# Fitting a nanobody to a proline-rich face of a DUF3060 protein

Proline is the signature residue of this site on a DUF3060 domain-containing protein from an unclassified Acinetobacter. Its rings recur in loop after loop, beside a row of short strands.

Target sequence: MTHSQIIISSPDTVASYDCAGRSVNIPAPDSRITLKGSCPMITIAGPNTTVYVESVNKINIYGPNSKVYYQKSTHPSRQVSINAVGPGSAAYKR

Starting nanobody: QVQLVESGGGLVQAGDSLRLSCAASGLSIPIIWMGWFRQAPGREREFVASIFGDGSYIYGTDSVKGRFAISRDNAKNTMYLQMNSLKPEDTAVYYCAAMVRPSPNRVDMYWGQGTQVTVSS

Predicted structure:
């Protein structure tokens, strides 16, 4: 019943992770994160954070001035769901 | 079970002040991030302000900067939003949200039920 997550909470983090089907939570501010593999959900609470992700299904951006660049959906027949609520925040397909 | 309860909303006149509170209950672990959001009728929910669990990295959206101040009381697991110089466009249901870390590999996000703020002109 457990669901492991990748959690990035330290400010000024520059790191790369292989999601391997895990969700990612990023409360960390001022970070630059690269996510490889299948990352079903990404949630960013931290401000001024940039994320690069290969494959994703859902992106939630609550922090301001945070960006996500994604390559593809984990579901080829579905669009990536983007909820970018933070001001100046957005997600872009690359 | 974690619950977030907002309070302090109400009907006020333009130029008035209100202080919102968000109290967390059912927690045995620290909150690592908290935020305020608001939703006016017919609009999407929007970010207002956030604060980290240690009181650092305070951010407020541009439309409220200089007027709203977010703070925390870690001993009470309570977040506050001081709203000054209220305008009719601040009318909305205000929601608090919190992230908690129940284990090294997990973060859970919780939402409150909301409190209404109405600012009459």
């Amino acid at each position: 019943m457990t669901h492991s997550q990748i959690i990035i909470s330290s400010p000024d983090t520059v790191a790369s992770y292989d999601c391997a089907g895990r969700s990612v939570n990023i409360p960390a501010p001022d970070s630059r994160i690269t996510l490889k593999g299948s990352c079903p959900m990404i949630t960013i609470a931290g401000p001024n954070t940039t994320v690069y992700v290969e494959s994703v299904n859902k992106i939630n951006i609550y922090g301001p001035n945070s960006k996500v660049y994604y390559q593809k959906s984990t579901h080829p027949s579905r669009q990536v769901s983007i909820n970018a609520v933070g001001p100046g925040s957005a997600a872009y397909k690359r | 079970q974690v619950q977030l309860v907002e309070s302090g909303g109400g009907l006020v006149q333009a130029g008035d002040s209100l202080r919102l509170s968000c109290a967390a209950s059912g927690l045995s672990i620290p909150i690592i991030w908290m935020g305020w959001f608001r939703q006016a009728p017919g609009r999407e929910r929007e970010f207002v302000a956030s604060i980290f669990g240690d009181g650092s990295y305070i951010y407020g959206t541009d439309s409220v900067k200089g007027r709203f101040a977010i703070s925390r009381d870690n001993a009470k697991n309570t977040m506050y939003l001081q709203m000054n110089s209220l305008k009719p466009e601040d009318t909305a249901v205000y929601y608090c949200a919190a992230m908690v870390r129940p284990s090294p590999n997990r973060v859970d996000m919780y939402w409150g039920q909301g409190t209404q703020v109405t600012v009459s002109s």

The structures and binding effects described here, however plausible, are only computed predictions. Numbering runs sequentially along each chain, with no antibody scheme. A script chose the substitutions, all in the nanobody. Each variant was built on the best design so far, the template, and replaced it only if predicted to bind better.

## N105S

N105, in CDR3, made a backbone-to-backbone hydrogen bond with target Q5. Engineered into the template, N105S loosened predicted binding and was dropped. No reliable pose emerged, so the contacts offer no explanation.

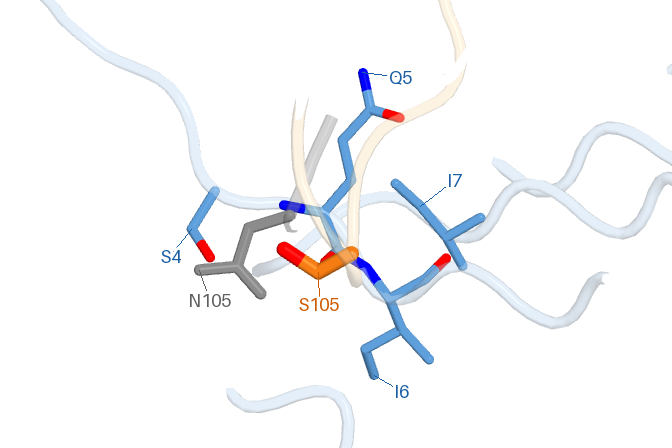
N105S laid onto the template's pose near target Q5 and I7, with the old side chain gray, the new one orange and target residues blue. The close-ups each come from a single predicted structure, whose polar contacts are dashed; the description keeps to bonds found in a majority of the models.

## Y57T and R101Y

Y57, in CDR2, rested on target P11 and P29, while R101, in CDR3, lay against target I7. All told, this variant was predicted to bind far more weakly. Its pose was uncertain, and neither substitution can be blamed separately.

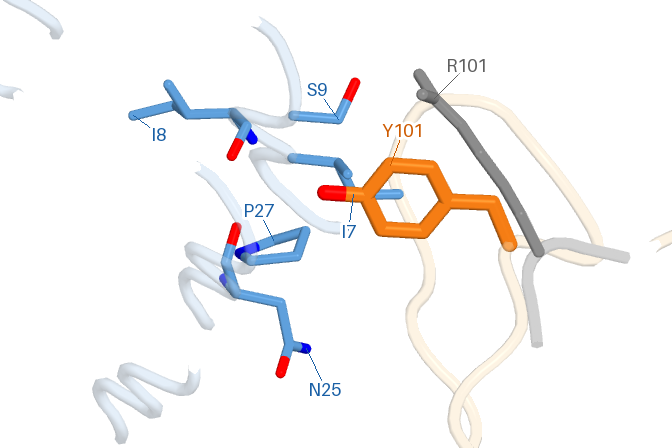
R101Y laid onto the template's pose near target I7, S9 and P27.

## R106L

R106, in CDR3, only grazed target H3, Q5 and I7. The binder with R106L was expected to bind about as well as the template, which stayed. Leucine settled against target Q5 while binder R101 left target I7, perhaps an even trade at the interface's edge.

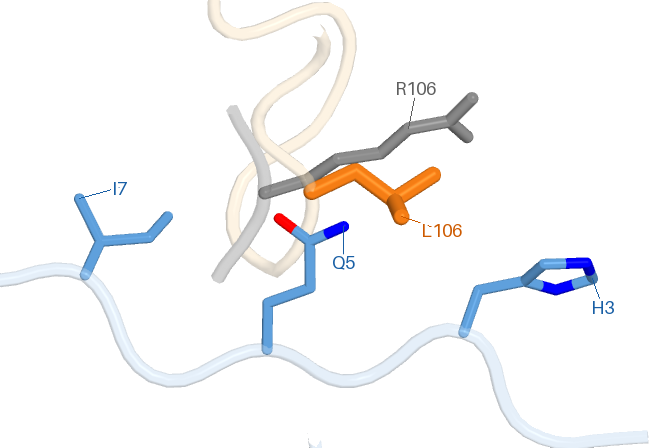
R106L beside target H3, Q5 and I7.

## Y57R and N105S

Y57 lay on target P11 and P29, and N105 bonded through its backbone to target Q5. Given both substitutions, the binder looked likely to bind far better, and it became the template.

R57 kept the proline contacts and added salt bridges to target D12 and D30. S105 kept the backbone bond, and binder F52 gained target P11. Since N105S alone had hurt, arginine probably drove the gain: its long stem can cover proline while its positive tip reaches the aspartates.

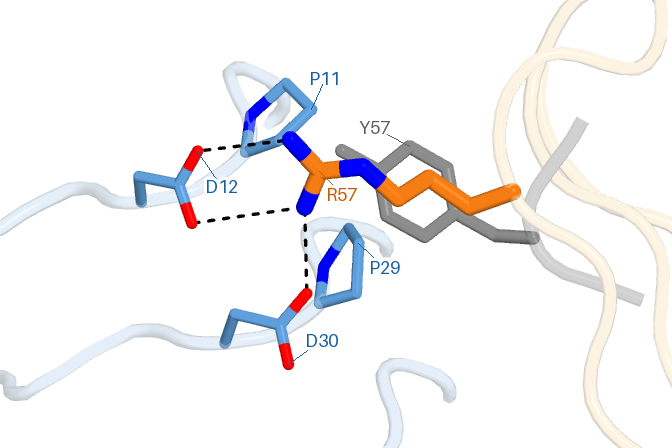
Y57R among target P11, D12, P29 and D30.

## R106S and V107A

R106 skimmed target H3, Q5 and I7. Its CDR3 neighbor V107 nestled against target I7 and N25, its backbone hydrogen-bonded to target Q5. The pair brought a loss of predicted affinity and was discarded. Neither new residue held a steady contact, suggesting that the smaller side chains let this stretch drift away.

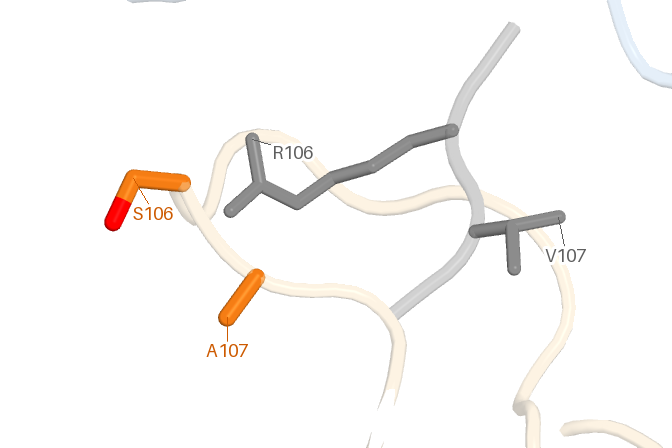
R106S and V107A, with the old binder laid onto the new pose and no target residue close enough to draw.

## I32L

I32, in CDR1, leaned on target P27. With I32L, computed binding increased, and the substitution joined the template. Leucine still met P27, while binder M99 gained target N25 and binder S105 lost its bond to target Q5. Moving the side chain's branch outward may have let the loops seat better.

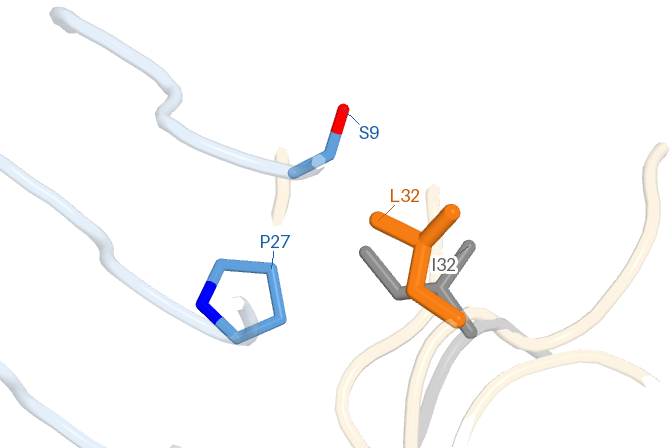
I32L beside target S9 and P27.

## W33F and V107A

W33, in CDR1, covered target A45 and hydrogen-bonded to its backbone, while V107 held target Q5, I7 and N25. Built into the template, these substitutions sharply loosened predicted binding and were dropped.

F33 touched A45 without the bond, and binder M99 lost target T43 and A45. A107 kept valine's contacts and added a backbone bond to target N25, and binder S105 regained its bond to Q5. Those gains apparently could not offset the losses around A45.

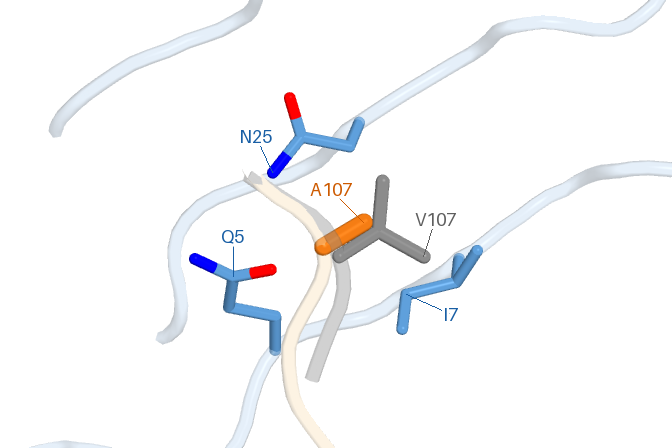
V107A against target Q5, I7 and N25.

## Y59Q and V107A

Y59, in CDR2, lay on target P29 and P47 and hydrogen-bonded to target D30. V107 sat on target I7 and N25, bonded to Q5. Overall, the variant was modelled as binding far more weakly, and the template stayed.

Q59 now met target Y62 and V85, A107 met target N65, and binder M99 lost target T43 and A45. Such distant new partners suggest that the whole nanobody had shifted.

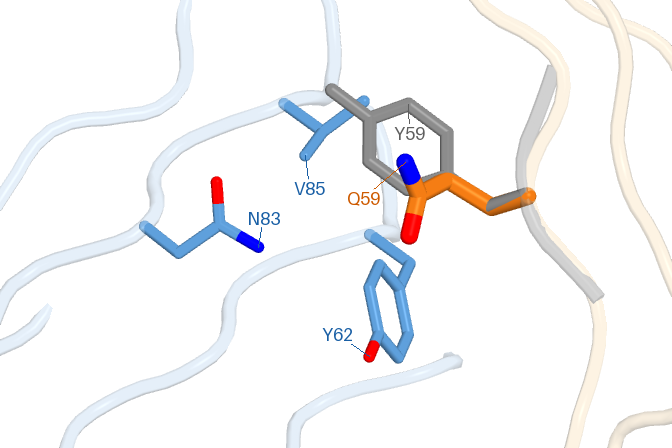
Y59Q near target Y62, N83 and V85, with the old binder laid onto the new pose.

## W33F

W33 both touched target A45 and bonded to its backbone. The binder with W33F alone was expected to bind far less tightly than the template, and was set aside. Phenylalanine kept the touch but lost the bond. It lacks tryptophan's ring NH and some of its breadth, and either could matter.

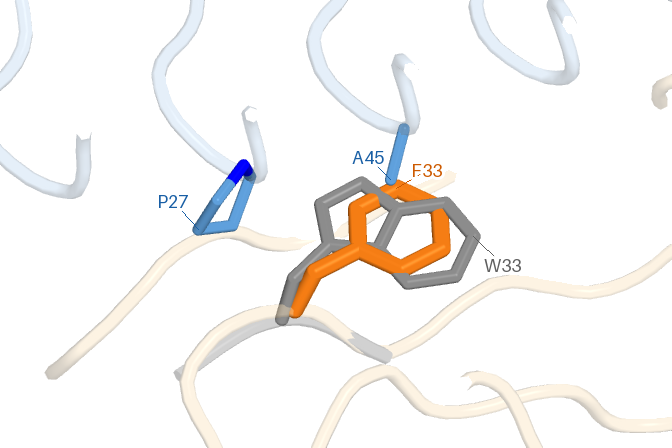
W33F beside target P27 and A45.

## L32F

L32 rested on target P27. Given L32F, the binder was predicted to bind worse, so leucine stayed. Phenylalanine kept P27 and also reached target S9. The contacts do not explain the loss, though a rigid ring may fit this spot less comfortably.

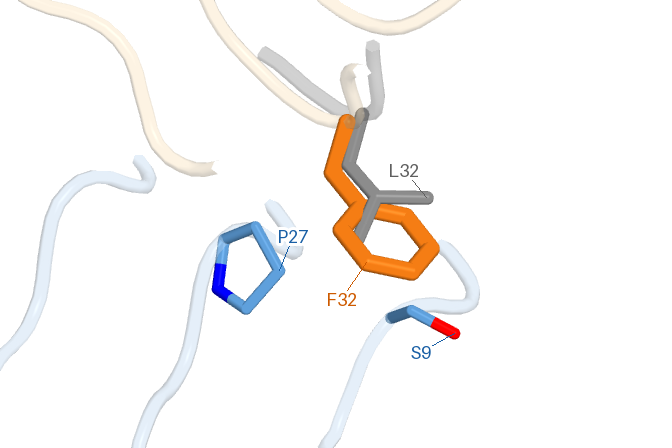
L32F beside target S9 and P27.

## Y59Q and R101F

Y59 engaged target P29, D30 and P47, whereas R101 just brushed target I7 and S9. Predicted affinity fell, and the pair was not kept. Q59 retained only P47, and F101 hardly reached I7. The aromatic ring apparently found little to grip, but this variant could not separate the two effects.

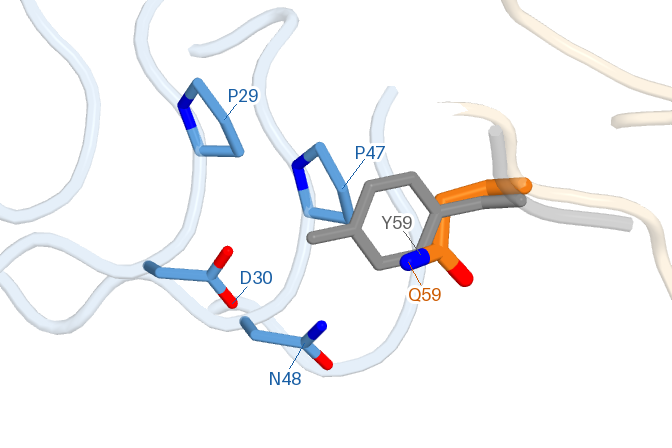
Y59Q near target P29, D30, P47 and N48.

## F52M and M99Y

F52, in CDR2, spanned target P11, P27 and P29. M99, in CDR3, lay across target N25, P27, T43 and A45. Computed binding decreased steeply, and both substitutions were discarded.

M52 kept only P29, while Y99 gained a hydrogen bond to N25 but lost T43. Binder Y59 settled against target D30, but binder L32 left P27, F37 left target V85, and W33 lost its bond to A45. The pair seems to have disturbed the fit widely.

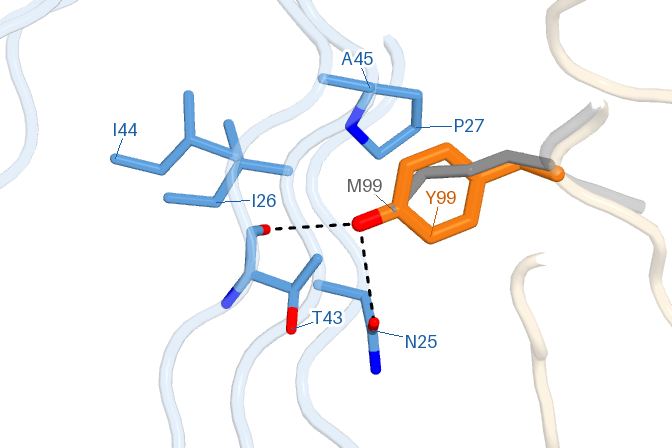
M99Y among target N25, P27, T43 and A45.

## W33M and V107A

W33 bonded to and covered target A45, and V107 held target Q5, I7 and N25. Introduced together, the substitutions weakened predicted binding, leaving the template unchanged.

M33 touched A45 without bonding, and binder M99 lost target T43 and A45. A107 kept its contacts and added a backbone bond to N25, while binder S105 and R106 engaged Q5. The loss was milder than with W33F and V107A, so the missing bond is probably only part of the story.

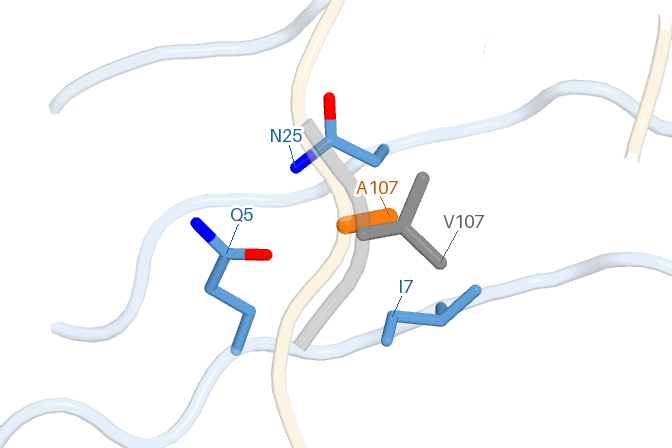
V107A beside target Q5, I7 and N25.

## S105D

S105 made only glancing contact with target S4, Q5 and I7. On balance, the S105D variant was predicted to bind about the same, and serine stayed. Aspartate skimmed the same residues, its charge presumably left facing solvent.

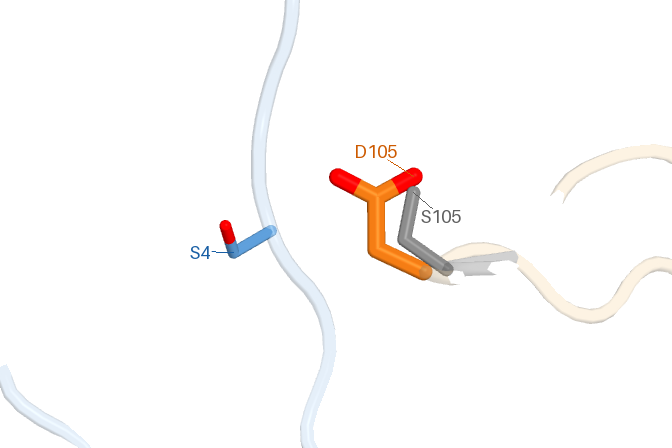
S105D near target S4.

## Y59Q

Y59 sat on target P29 and P47, hydrogen-bonded to target D30. The binder with Y59Q alone was expected to bind more tightly, and it became the template.

Glutamine touched target P47 and P64, giving up P29 and D30. The contacts do not readily explain the gain, although a slimmer side chain may ease crowding near binder R57. The earlier losses with Y59Q therefore probably came from V107A and R101F, or from the combinations.

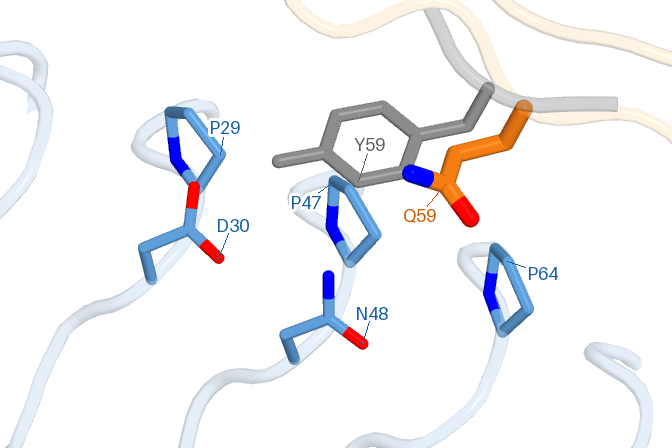
Y59Q among target P29, D30, P47, N48 and P64.

## F52L

F52 lay against target P11 and P29. Given F52L, the binder looked likely to bind far worse, so phenylalanine stayed. Leucine reached the same prolines, leaving the contacts uninformative. A flat aromatic face may stack on proline rings better than a branched chain can.

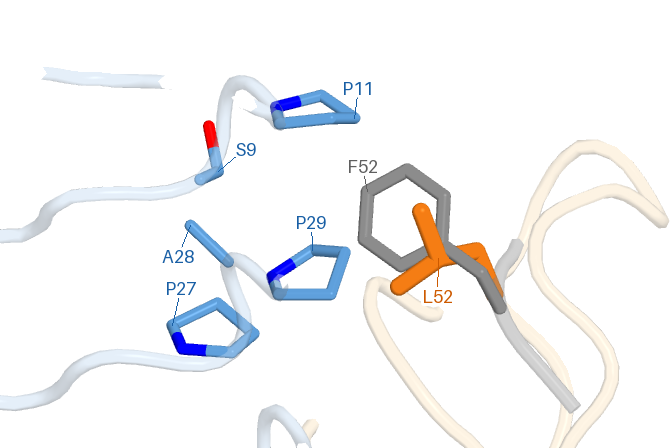
F52L near target P11, P27 and P29.

## W33Y

W33 lay over target A45, bonded to its backbone. W33Y brought a large loss of predicted affinity and was dropped. Tyrosine touched A45 but made no bond. Its hydroxyl can donate one, but probably sits in the wrong place to stand in for tryptophan's NH.

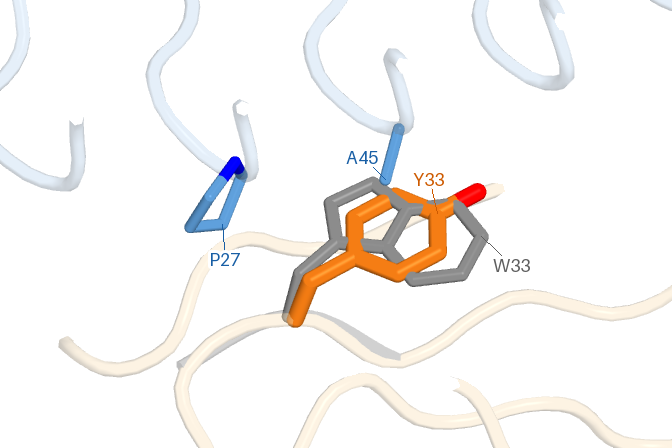
W33Y beside target P27 and A45.

## R57H

R57 formed salt bridges with target D12 and D30 and rested on target P29. With R57H, computed binding decreased sharply, and arginine stayed. Histidine turned up against target V85 in a shifted pose, and binder M99 lost target N25. Shorter and mostly uncharged, it presumably could not hold the aspartates.

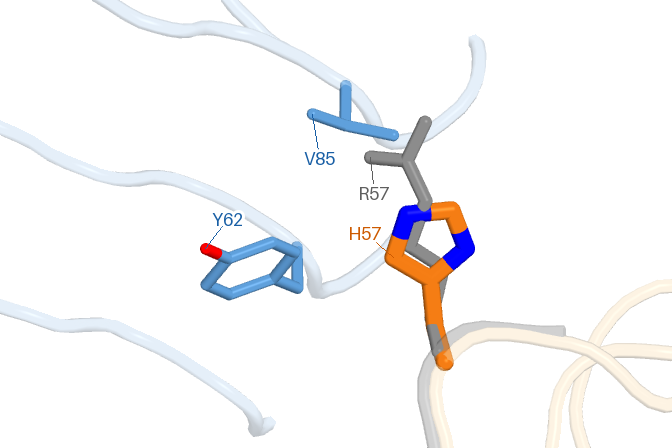
R57H near target Y62 and V85, with the old binder laid onto the new pose.

## What this target wants from a binder

The best design carried I32L, Y57R, Y59Q and N105S. It had a confidently modelled interface and was predicted to bind far better than the starting nanobody.

Final nanobody: QVQLVESGGGLVQAGDSLRLSCAASGLSIPILWMGWFRQAPGREREFVASIFGDGSRIQGTDSVKGRFAISRDNAKNTMYLQMNSLKPEDTAVYYCAAMVRPSPSRVDMYWGQGTQVTVSS

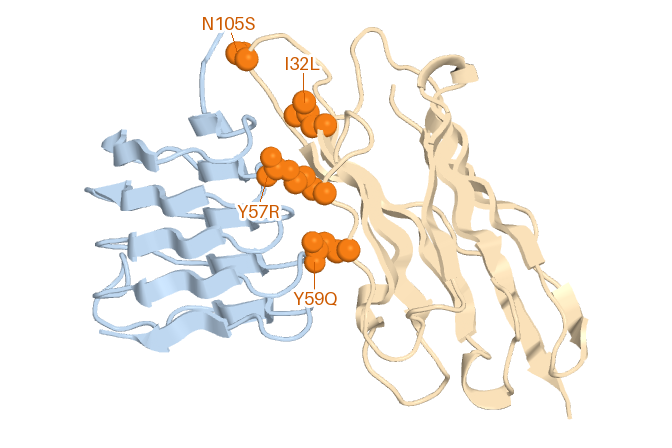
The final complex, with the target pale blue, the binder pale orange and side chains that differ from the start as orange spheres.

The predictions favor a long, positive side chain at binder position 57, reaching target D12 and D30. They favor tryptophan at 33, bonded to the backbone of target A45, and phenylalanine at 52 against target P11 and P29. Leucine suited position 32, beside target P27, and glutamine suited 59, beside target P47 and P64.

Binder M99 and V107 covered the target's strands and look worth keeping, though neither was changed alone. Binder F37, F47, M109 and W111, never varied, supplied hydrophobic contact around target Y62, P64, V85 and P87. Positions 105 and 106 were more forgiving, tolerating S105D and R106L.

The predictions argue against replacing W33, even with another aromatic, trading the ring at 52 for an aliphatic chain, putting phenylalanine at 32 or giving up arginine at 57. Every pair containing V107A or an aromatic at 101 also lost ground.